# A nanobody against ATP synthase subunit delta

The target is ATP synthase subunit delta from Bacteria candidate phyla: MKAEQYAQALYDALNESKPEDHEKILDNLVRVLSQNGDLKLYDQIEEHYKRIEAEGKGIKQVEITTAQPHRSKEILEHLNKIVGDKVDVKEKIDEDIIGGVVVRVDDTLIDGSIKNSLKQLRKAISK

The starting nanobody, numbered sequentially along its chain: EVQLVESGGGLVQPGGSLRLSCAASGRITSINSMGWYRQAPGKGRELVAGINTGGDSTGYADSVKGRFTISRDNAKNTLYLQMNSLRPEDTAVYYCAFDKYFVTKFRESNFDYWGQGTLVTVSS

The predicted pose of the binder on its target:
Amino acid sequence: MKAEQYAQALYDALNESKPEDHEKILDNLVRVLSQNGDLKLYDQIEEHYKRIEAEGKGIKQVEITTAQPHRSKEILEHLNKIVGDKVDVKEKIDEDIIGGVVVRVDDTLIDGSIKNSLKQLRKAISK
Amino acid sequence: EVQLVESGGGLVQPGGSLRLSCAASGRITSINSMGWYRQAPGKGRELVAGINTGGDSTGYADSVKGRFTISRDNAKNTLYLQMNSLRPEDTAVYYCAFDKYFVTKFRESNFDYWGQGTLVTVSS
């Protein structure tokens, strides 16, 4: 869509330029958005830009949902071979899930219990 | 852009202690990984300690285990290194490193932002 096209263009422009020119590029984007009546898309453009930036670095997006406050470290360390050396992690608490951890890696949802979460996740992504 | 400013370095006698601080400044929405590295004269830069969000995911070089403690204040985006029982071989420039993503291994190449360093000299 239009916001994604703006975000891709911005990403390409910033990566082809020196840091000292980045402010000019951002100012030009705002001017173009204003001229086209697209200032309302700013938040969507920023969201798409962040996604494009992470993808360009090979960084997986991981959302970890637990029934109770837990640390996600062990899950991410065991996922290293699949998610790589860096991940964009979001943590949520949802008391309605039954006794476990739900992990989303990009668009793939994996559901598991506390006792079996690492084993089930490893099975699902290892074959 | 993120800038890292280290402080707390100095001259100390063997067996002494120092506490290093690293403050992150600039526009940051989150910091997921930070670390301390050091570089002795004529040597490469090596990991001292790393820490991820929440403070429970830490890693230490074998040479500093039991003597150094890494910690962070997430509200202030500030990293600390408590260095106890200092030895002459701990003499180095200490660098703070930061990444906005969760690093699963504390490799130097996984950190995008670096401070300019603070000198620690352990000498009589």

All the structures and outcomes we will see are computed predictions, plausible but untested by experiment.

## 1. Asp56Thr, Asp99Ser and Thr104Ile

Our first candidate carries three mutations. In CDR2, Asp56 grazes the target's Lys73. In CDR3, Asp99 forms a salt bridge with target Lys86, while Thr104 rests on target Asn80 and hydrogen-bonds to the backbone of Gly84 and Asp85.

The candidate badly underperforms the parent sequence, our best design so far, in silico. No reliable pose emerges. Losing polar contacts may hurt, but we cannot single out a mutation.

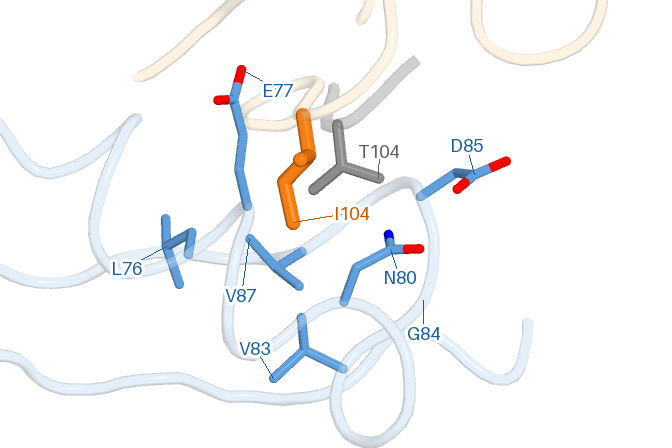
Thr104Ile near target Asn80, Gly84 and Asp85, with the old side chain gray, the new one orange and target residues blue. Dashes in these pictures mark polar contacts in a single prediction; some don't hold up in repeat predictions, and the text doesn't count them.

## 2. Asp99Leu

Now only Asp99 changes, the residue that lies against target Lys86 and pairs with its charge.

This too underperforms by a wide margin, with no dependable pose. Leucine is similar in size but uncharged, so the salt bridge probably matters.

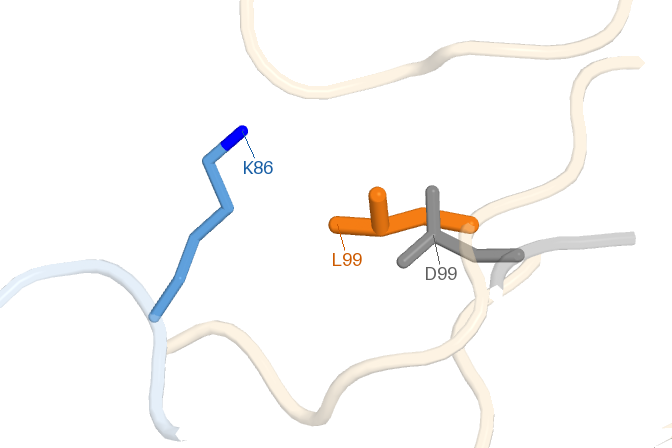
Asp99Leu beside target Lys86.

## 3. Asp56Asn, Tyr101Gly and Phe102Tyr

Alongside the peripheral Asp56, we change two CDR3 aromatics. Tyr101 covers target Ile59, Lys86, Val87 and Asp88. Phe102 sits on target Leu76, Val87 and Val89, hydrogen-bonding backbone to backbone with Val87.

In silico, the candidate severely underperforms, and its placement is uncertain. Glycine removes a whole ring and loosens the loop, making it a plausible suspect.

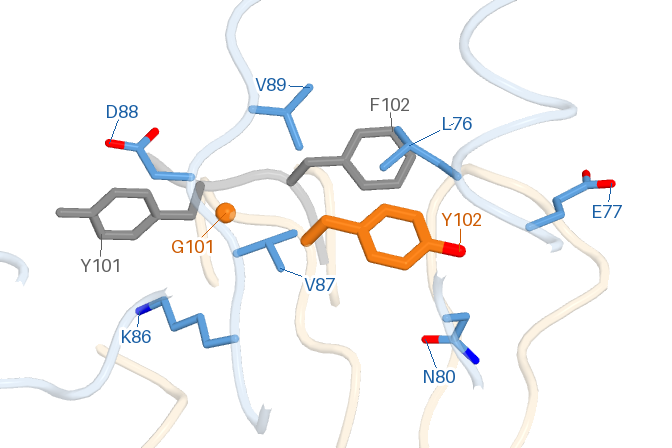
Phe102Tyr and Tyr101Gly near target Leu76, Lys86, Val87 and Val89.

## 4. Ser57Trp, Asp99Val and Lys100Tyr

The binder's Ser57 brushes target Lys73 and Glu77, while Asp99 and Lys100 form salt bridges with target Lys86 and Glu53, respectively.

The result greatly underperforms the parent sequence and has no convincing pose. Removing both charges could explain this, although the bulky tryptophan may contribute.

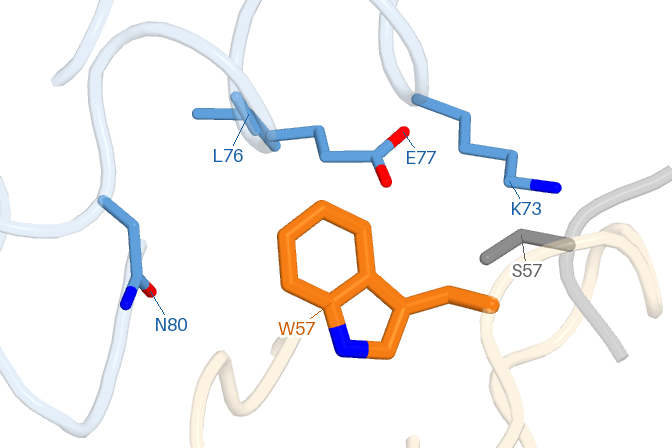
Ser57Trp near target Lys73, Leu76, Glu77 and Asn80.

## 5. Phe102Tyr

Here, a single hydroxyl is added to the ring that rests on target Leu76, Val87 and Val89.

The candidate roughly matches the parent sequence in silico and is not adopted. Tyrosine keeps the same packing and backbone hydrogen bond, so the hydroxyl seems tolerated but idle. It is unlikely to explain candidate 3 by itself.

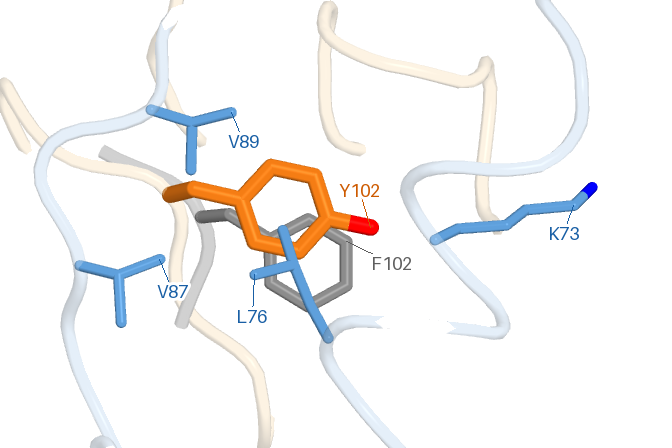
Phe102Tyr among target Lys73, Leu76, Val87 and Val89.

## 6. Ser57Gly

What happens without the side chain of binder Ser57, which only skims target Lys73 and Glu77?

Performance is essentially level, and we keep the parent sequence. Glycine still grazes Lys73, suggesting that the serine contributes little.

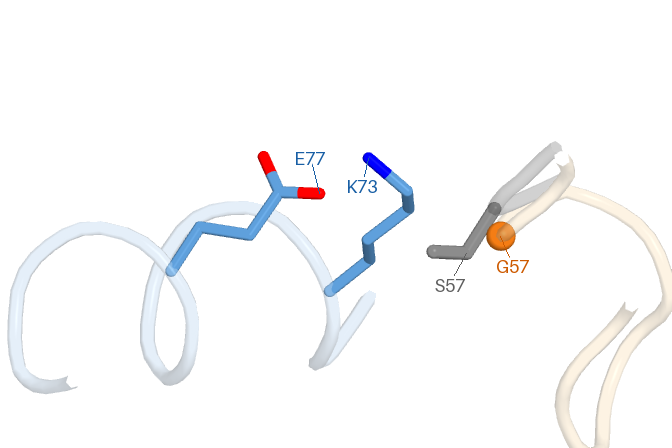
Ser57Gly near target Lys73 and Glu77.

## 7. Asp99Leu, Tyr101Phe and Asp112Lys

The binder's Asp99 and Asp112 both pair with target Lys86, and Asp112 also reaches target Lys57. Tyr101 lies against target Ile59 and the stretch from Lys86 to Asp88.

This combination underperforms in silico, without a trustworthy pose. It removes both acids and puts a positive charge near the target's lysines, where repulsion seems likely.

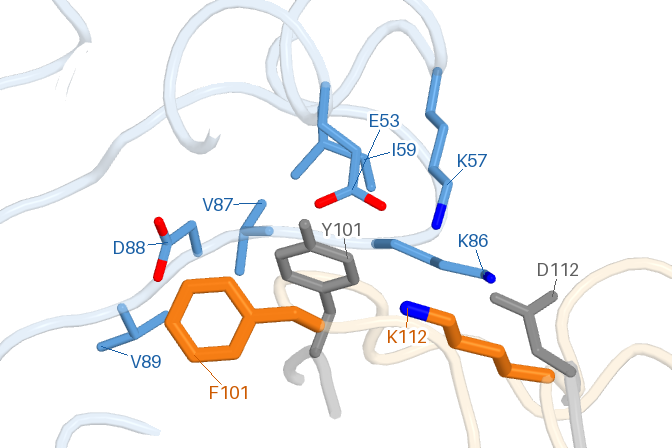
Tyr101Phe and Asp112Lys, overlaid on the parent pose near target Lys57, Ile59 and Lys86.

## 8. Gly55Ile, Phe102Val and Asn110Asp

Binder Gly55 has no lasting target contact. Phe102 covers the hydrophobic patch around target Leu76, and Asn110 lies against target Asp85 and Lys86, with a backbone hydrogen bond to the latter.

Again the candidate underperforms, and its pose is unresolved. Valine may be too short for the patch, or the new aspartate may repel Asp85.

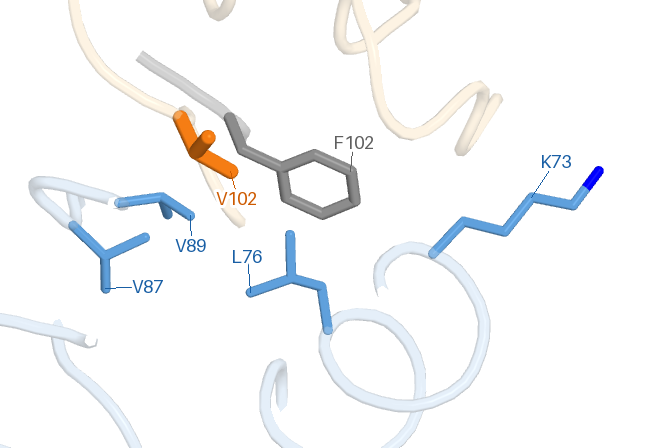
Phe102Val near target Leu76, Val87 and Val89.

## 9. Thr53Leu, Phe102Tyr and Val103Ser

In the binder, Thr53 makes no consistent target contact, Val103 just reaches target Asp85 and Lys86, and Phe102 occupies its hydrophobic patch.

We see a steep underperformance in silico and no reliable pose. Since Phe102Tyr alone is neutral, suspicion falls on the other mutations, though their sparse contacts offer no explanation.

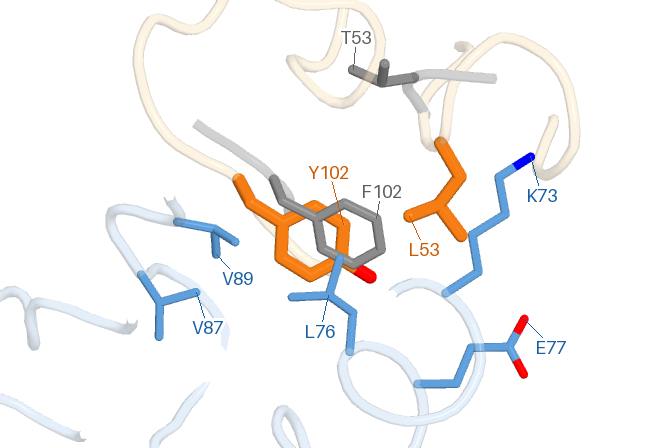
Phe102Tyr and Thr53Leu near target Lys73, Leu76, Val87 and Val89.

## 10. Tyr101Trp

This mutation enlarges the ring lying on target Ile59, Lys86, Val87 and Asp88.

The candidate outperforms the parent sequence in silico and replaces it. Tryptophan leaves Val87 but keeps the other partners and reaches the target helix at Lys50, Glu53 and Ala54. Its broader face probably spans helix and strand better.

Elsewhere, binder Asn52 and Phe102 gain packing on target Lys73. Thr104 shifts its packing from target Asn80 to Leu76, and Asp112 loses its salt bridge with target Lys57.

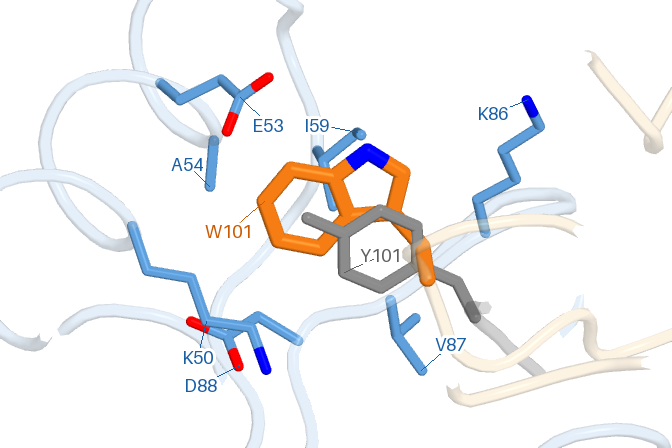
Tyr101Trp among target Lys50, Glu53, Ala54, Ile59, Lys86 and Asp88.

## 11. Ser30Trp

With Trp101 in place, we turn to CDR1, where Ser30 lightly touches target Lys50.

The mutant underperforms heavily in silico and finds no settled pose. The large ring may be hard to accommodate in this sequence, but the contacts cannot tell us.

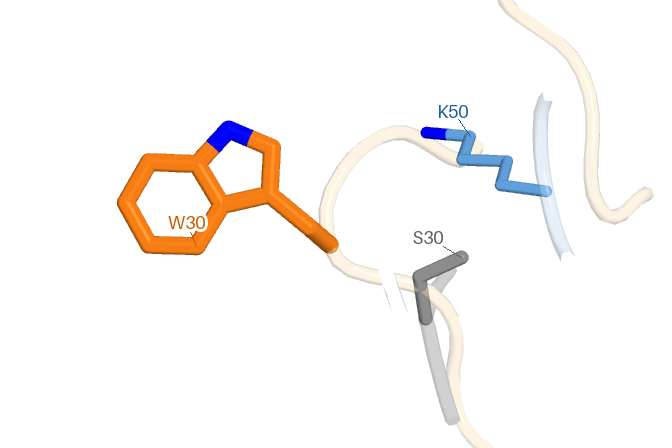
Ser30Trp, overlaid on the parent pose beside target Lys50.

## 12. Val103Ile, Thr104Ser and Phe106Leu

Binder Val103 skims target Lys73, Asp85 and Lys86, and Phe106 leans on Lys73. Thr104 packs against target Leu76, Asp85 and Val87, with hydrogen bonds to Lys73, Asn80, Gly84 and Asp85.

Conservative as these mutations look, the candidate greatly underperforms, with no credible pose. Serine keeps the hydroxyl but loses a methyl group, so reduced packing is one possible cause.

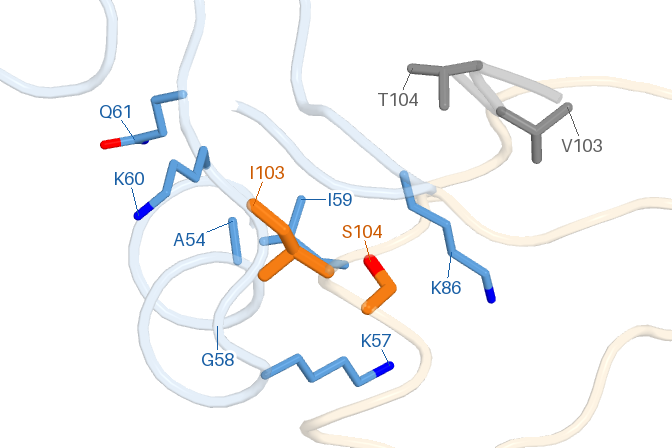
Thr104Ser and Val103Ile, overlaid on the parent pose with target Lys57, Ile59 and Lys86.

## 13. Lys100Thr, Trp101Phe and Lys105Tyr

Binder Lys100 pairs with target Glu53, Trp101 spans the target's helix and strand, and Lys105 rests on target Asn80.

In silico, this sharply underperforms the parent sequence, and the pose is uncertain. Losing a salt bridge while shrinking the neighboring ring could account for it.

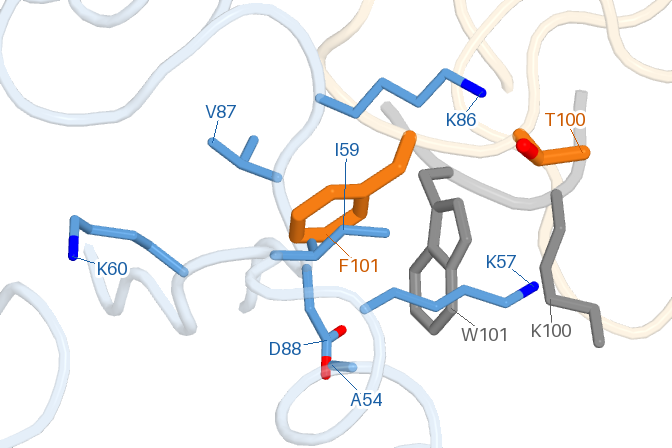
Trp101Phe and Lys100Thr, overlaid on the parent pose near target Ala54, Ile59, Lys86 and Asp88.

## 14. Phe102Val, Lys105Glu and Asn110Trp

Binder Phe102 now contacts target Lys73 as well as the hydrophobic patch. Lys105 lies on target Asn80, and Asn110 contacts target Asp85 and Lys86.

The candidate underperforms by a large margin, with no dependable pose. Valine at 102 again accompanies a loss, although the charge reversal or the added bulk could also be responsible.

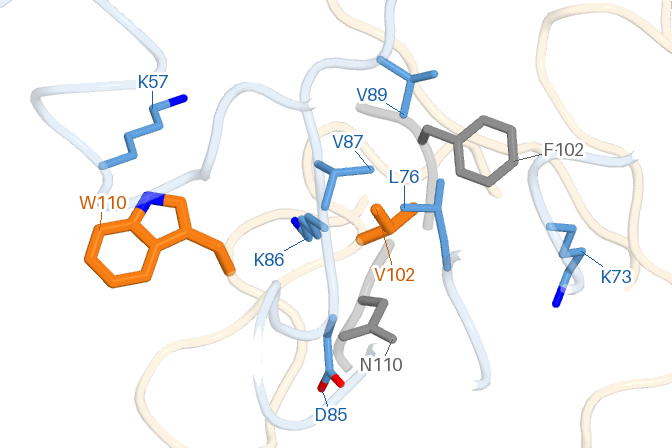
Phe102Val and Asn110Trp, overlaid on the parent pose near target Leu76, Asp85, Lys86 and Val87.

## 15. Ser30Trp, Asn52Tyr and Thr104Val

Each CDR receives a mutation. Ser30 grazes target Lys50, Asn52 packs against target Lys73, and Thr104 contacts target Leu76 and hydrogen-bonds around Asn80 and Asp85.

This candidate strongly outperforms in silico and becomes the parent sequence. Trp30 lies on target Tyr49, Lys50 and Glu53, and Tyr52 on Lys73. Val104 gives up the hydroxyl's hydrogen bonds but keeps backbone bonds with Lys73 and Asp85, packing on Leu76, Glu77 and Asp85. Binder Thr58 gains packing on Lys73 as Ser57 and Phe106 lose theirs, and Lys105 eases away from target Asn80.

Broader nonpolar contact may explain the gain. Yet Ser30Trp alone did badly, so its effect apparently depends on context, and no single mutation earns the credit.

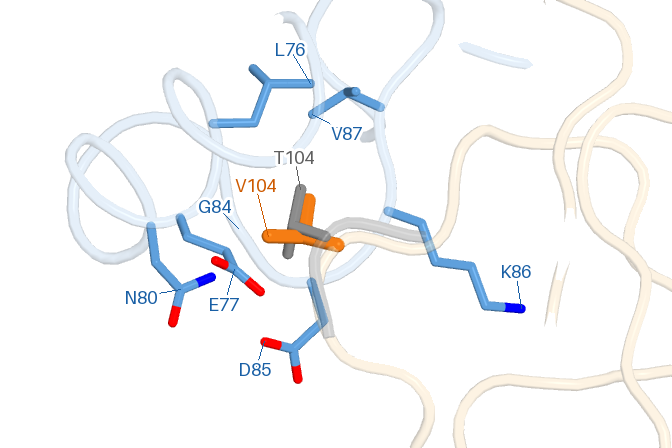
Thr104Val near target Leu76, Glu77, Asn80 and Asp85.

## 16. Lys105Tyr

Binder Lys105 now makes only glancing contact with target Asn80 and Asp85.

With tyrosine there, the candidate underperforms in silico. The ring packs on target Glu77 and Asn80, and Val104 also reaches Asn80. However, binder Trp30, Asp56 and Thr58 lose packing on target Glu53, His70 and Lys73, respectively. The local gain seems to come at the other loops' expense.

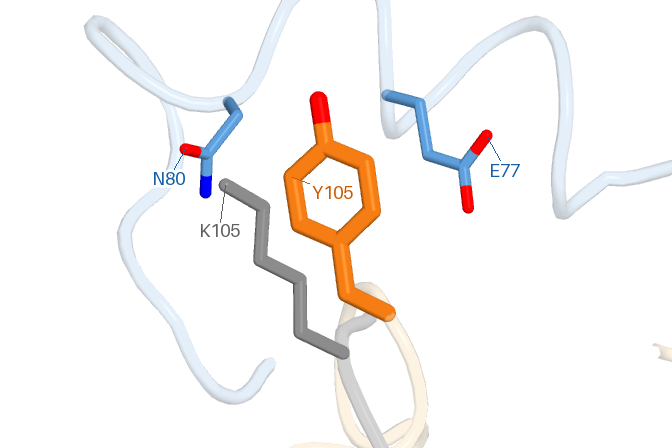
Lys105Tyr beside target Glu77 and Asn80.

## 17. Tyr52Lys

This mutation replaces the CDR2 ring resting on target Lys73 with a positive side chain.

It underperforms the parent sequence in silico. Lys52 hardly reaches Lys73, plausibly because like charges repel and the flat packing surface is gone. Binder Thr58 trades packing on Lys73 for a backbone hydrogen bond. Val104 loses its own bond to Lys73 while gaining target Asn80, and Phe102 leaves target Ser72.

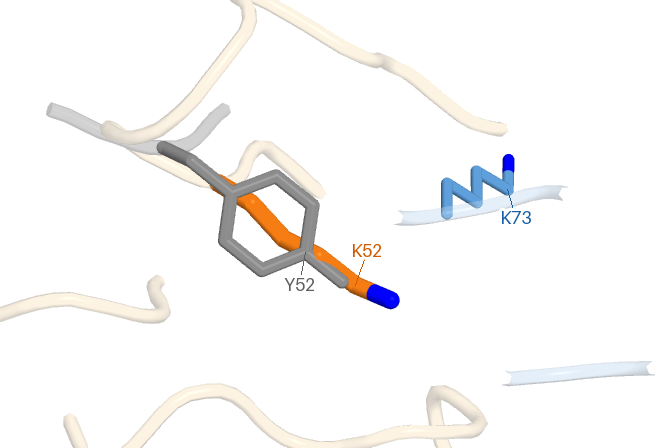
Tyr52Lys beside target Lys73.

## What the predictions favor

The best design is candidate 15, carrying Ser30Trp, Asn52Tyr, Tyr101Trp and Thr104Val: EVQLVESGGGLVQPGGSLRLSCAASGRITWINSMGWYRQAPGKGRELVAGIYTGGDSTGYADSVKGRFTISRDNAKNTLYLQMNSLRPEDTAVYYCAFDKWFVVKFRESNFDYWGQGTLVTVSS

It far outperforms the starting nanobody in silico, though its predicted interface is only moderately certain.

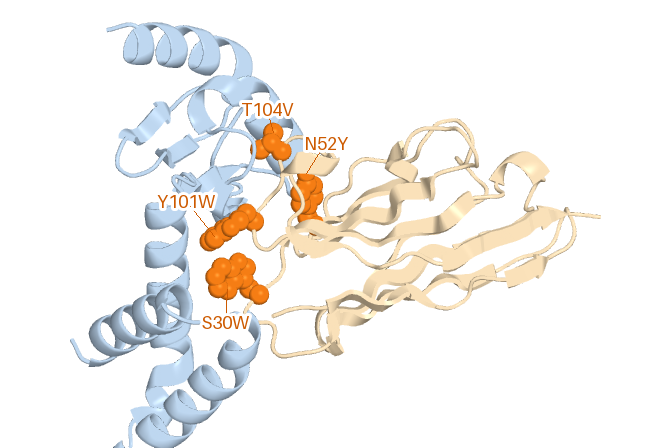
The final complex, with the target pale blue, the binder pale orange and side chains that differ from the start as orange spheres.

So what does this target want? The predictions favor an aromatic CDR3 core: tryptophan at 101 across the target's helix and strand, and phenylalanine or tyrosine at 102 over target Leu76, Val87 and Val89. Backbone hydrogen bonds from binder positions 102 and 104 hold target Val87 and Asp85.

Around that core, they favor complementary charges, especially Asp99 against target Lys86. Binder Asp112 shares that lysine, while Lys100 and Arg107 pair with target Glu53 and Asp85, and CDR1's Arg27 with target Glu23 and Asp27. None of those supporting pairs is tested alone. Trp30, Tyr52 and Val104 are favored as a set.

The predictions argue against removing the acid at 99, placing lysine at 52 opposite target Lys73, or putting tyrosine at 105. Less directly, they discourage shrinking the rings at 101 and 102. And a large ring at 30 is favored only together with its accompanying mutations.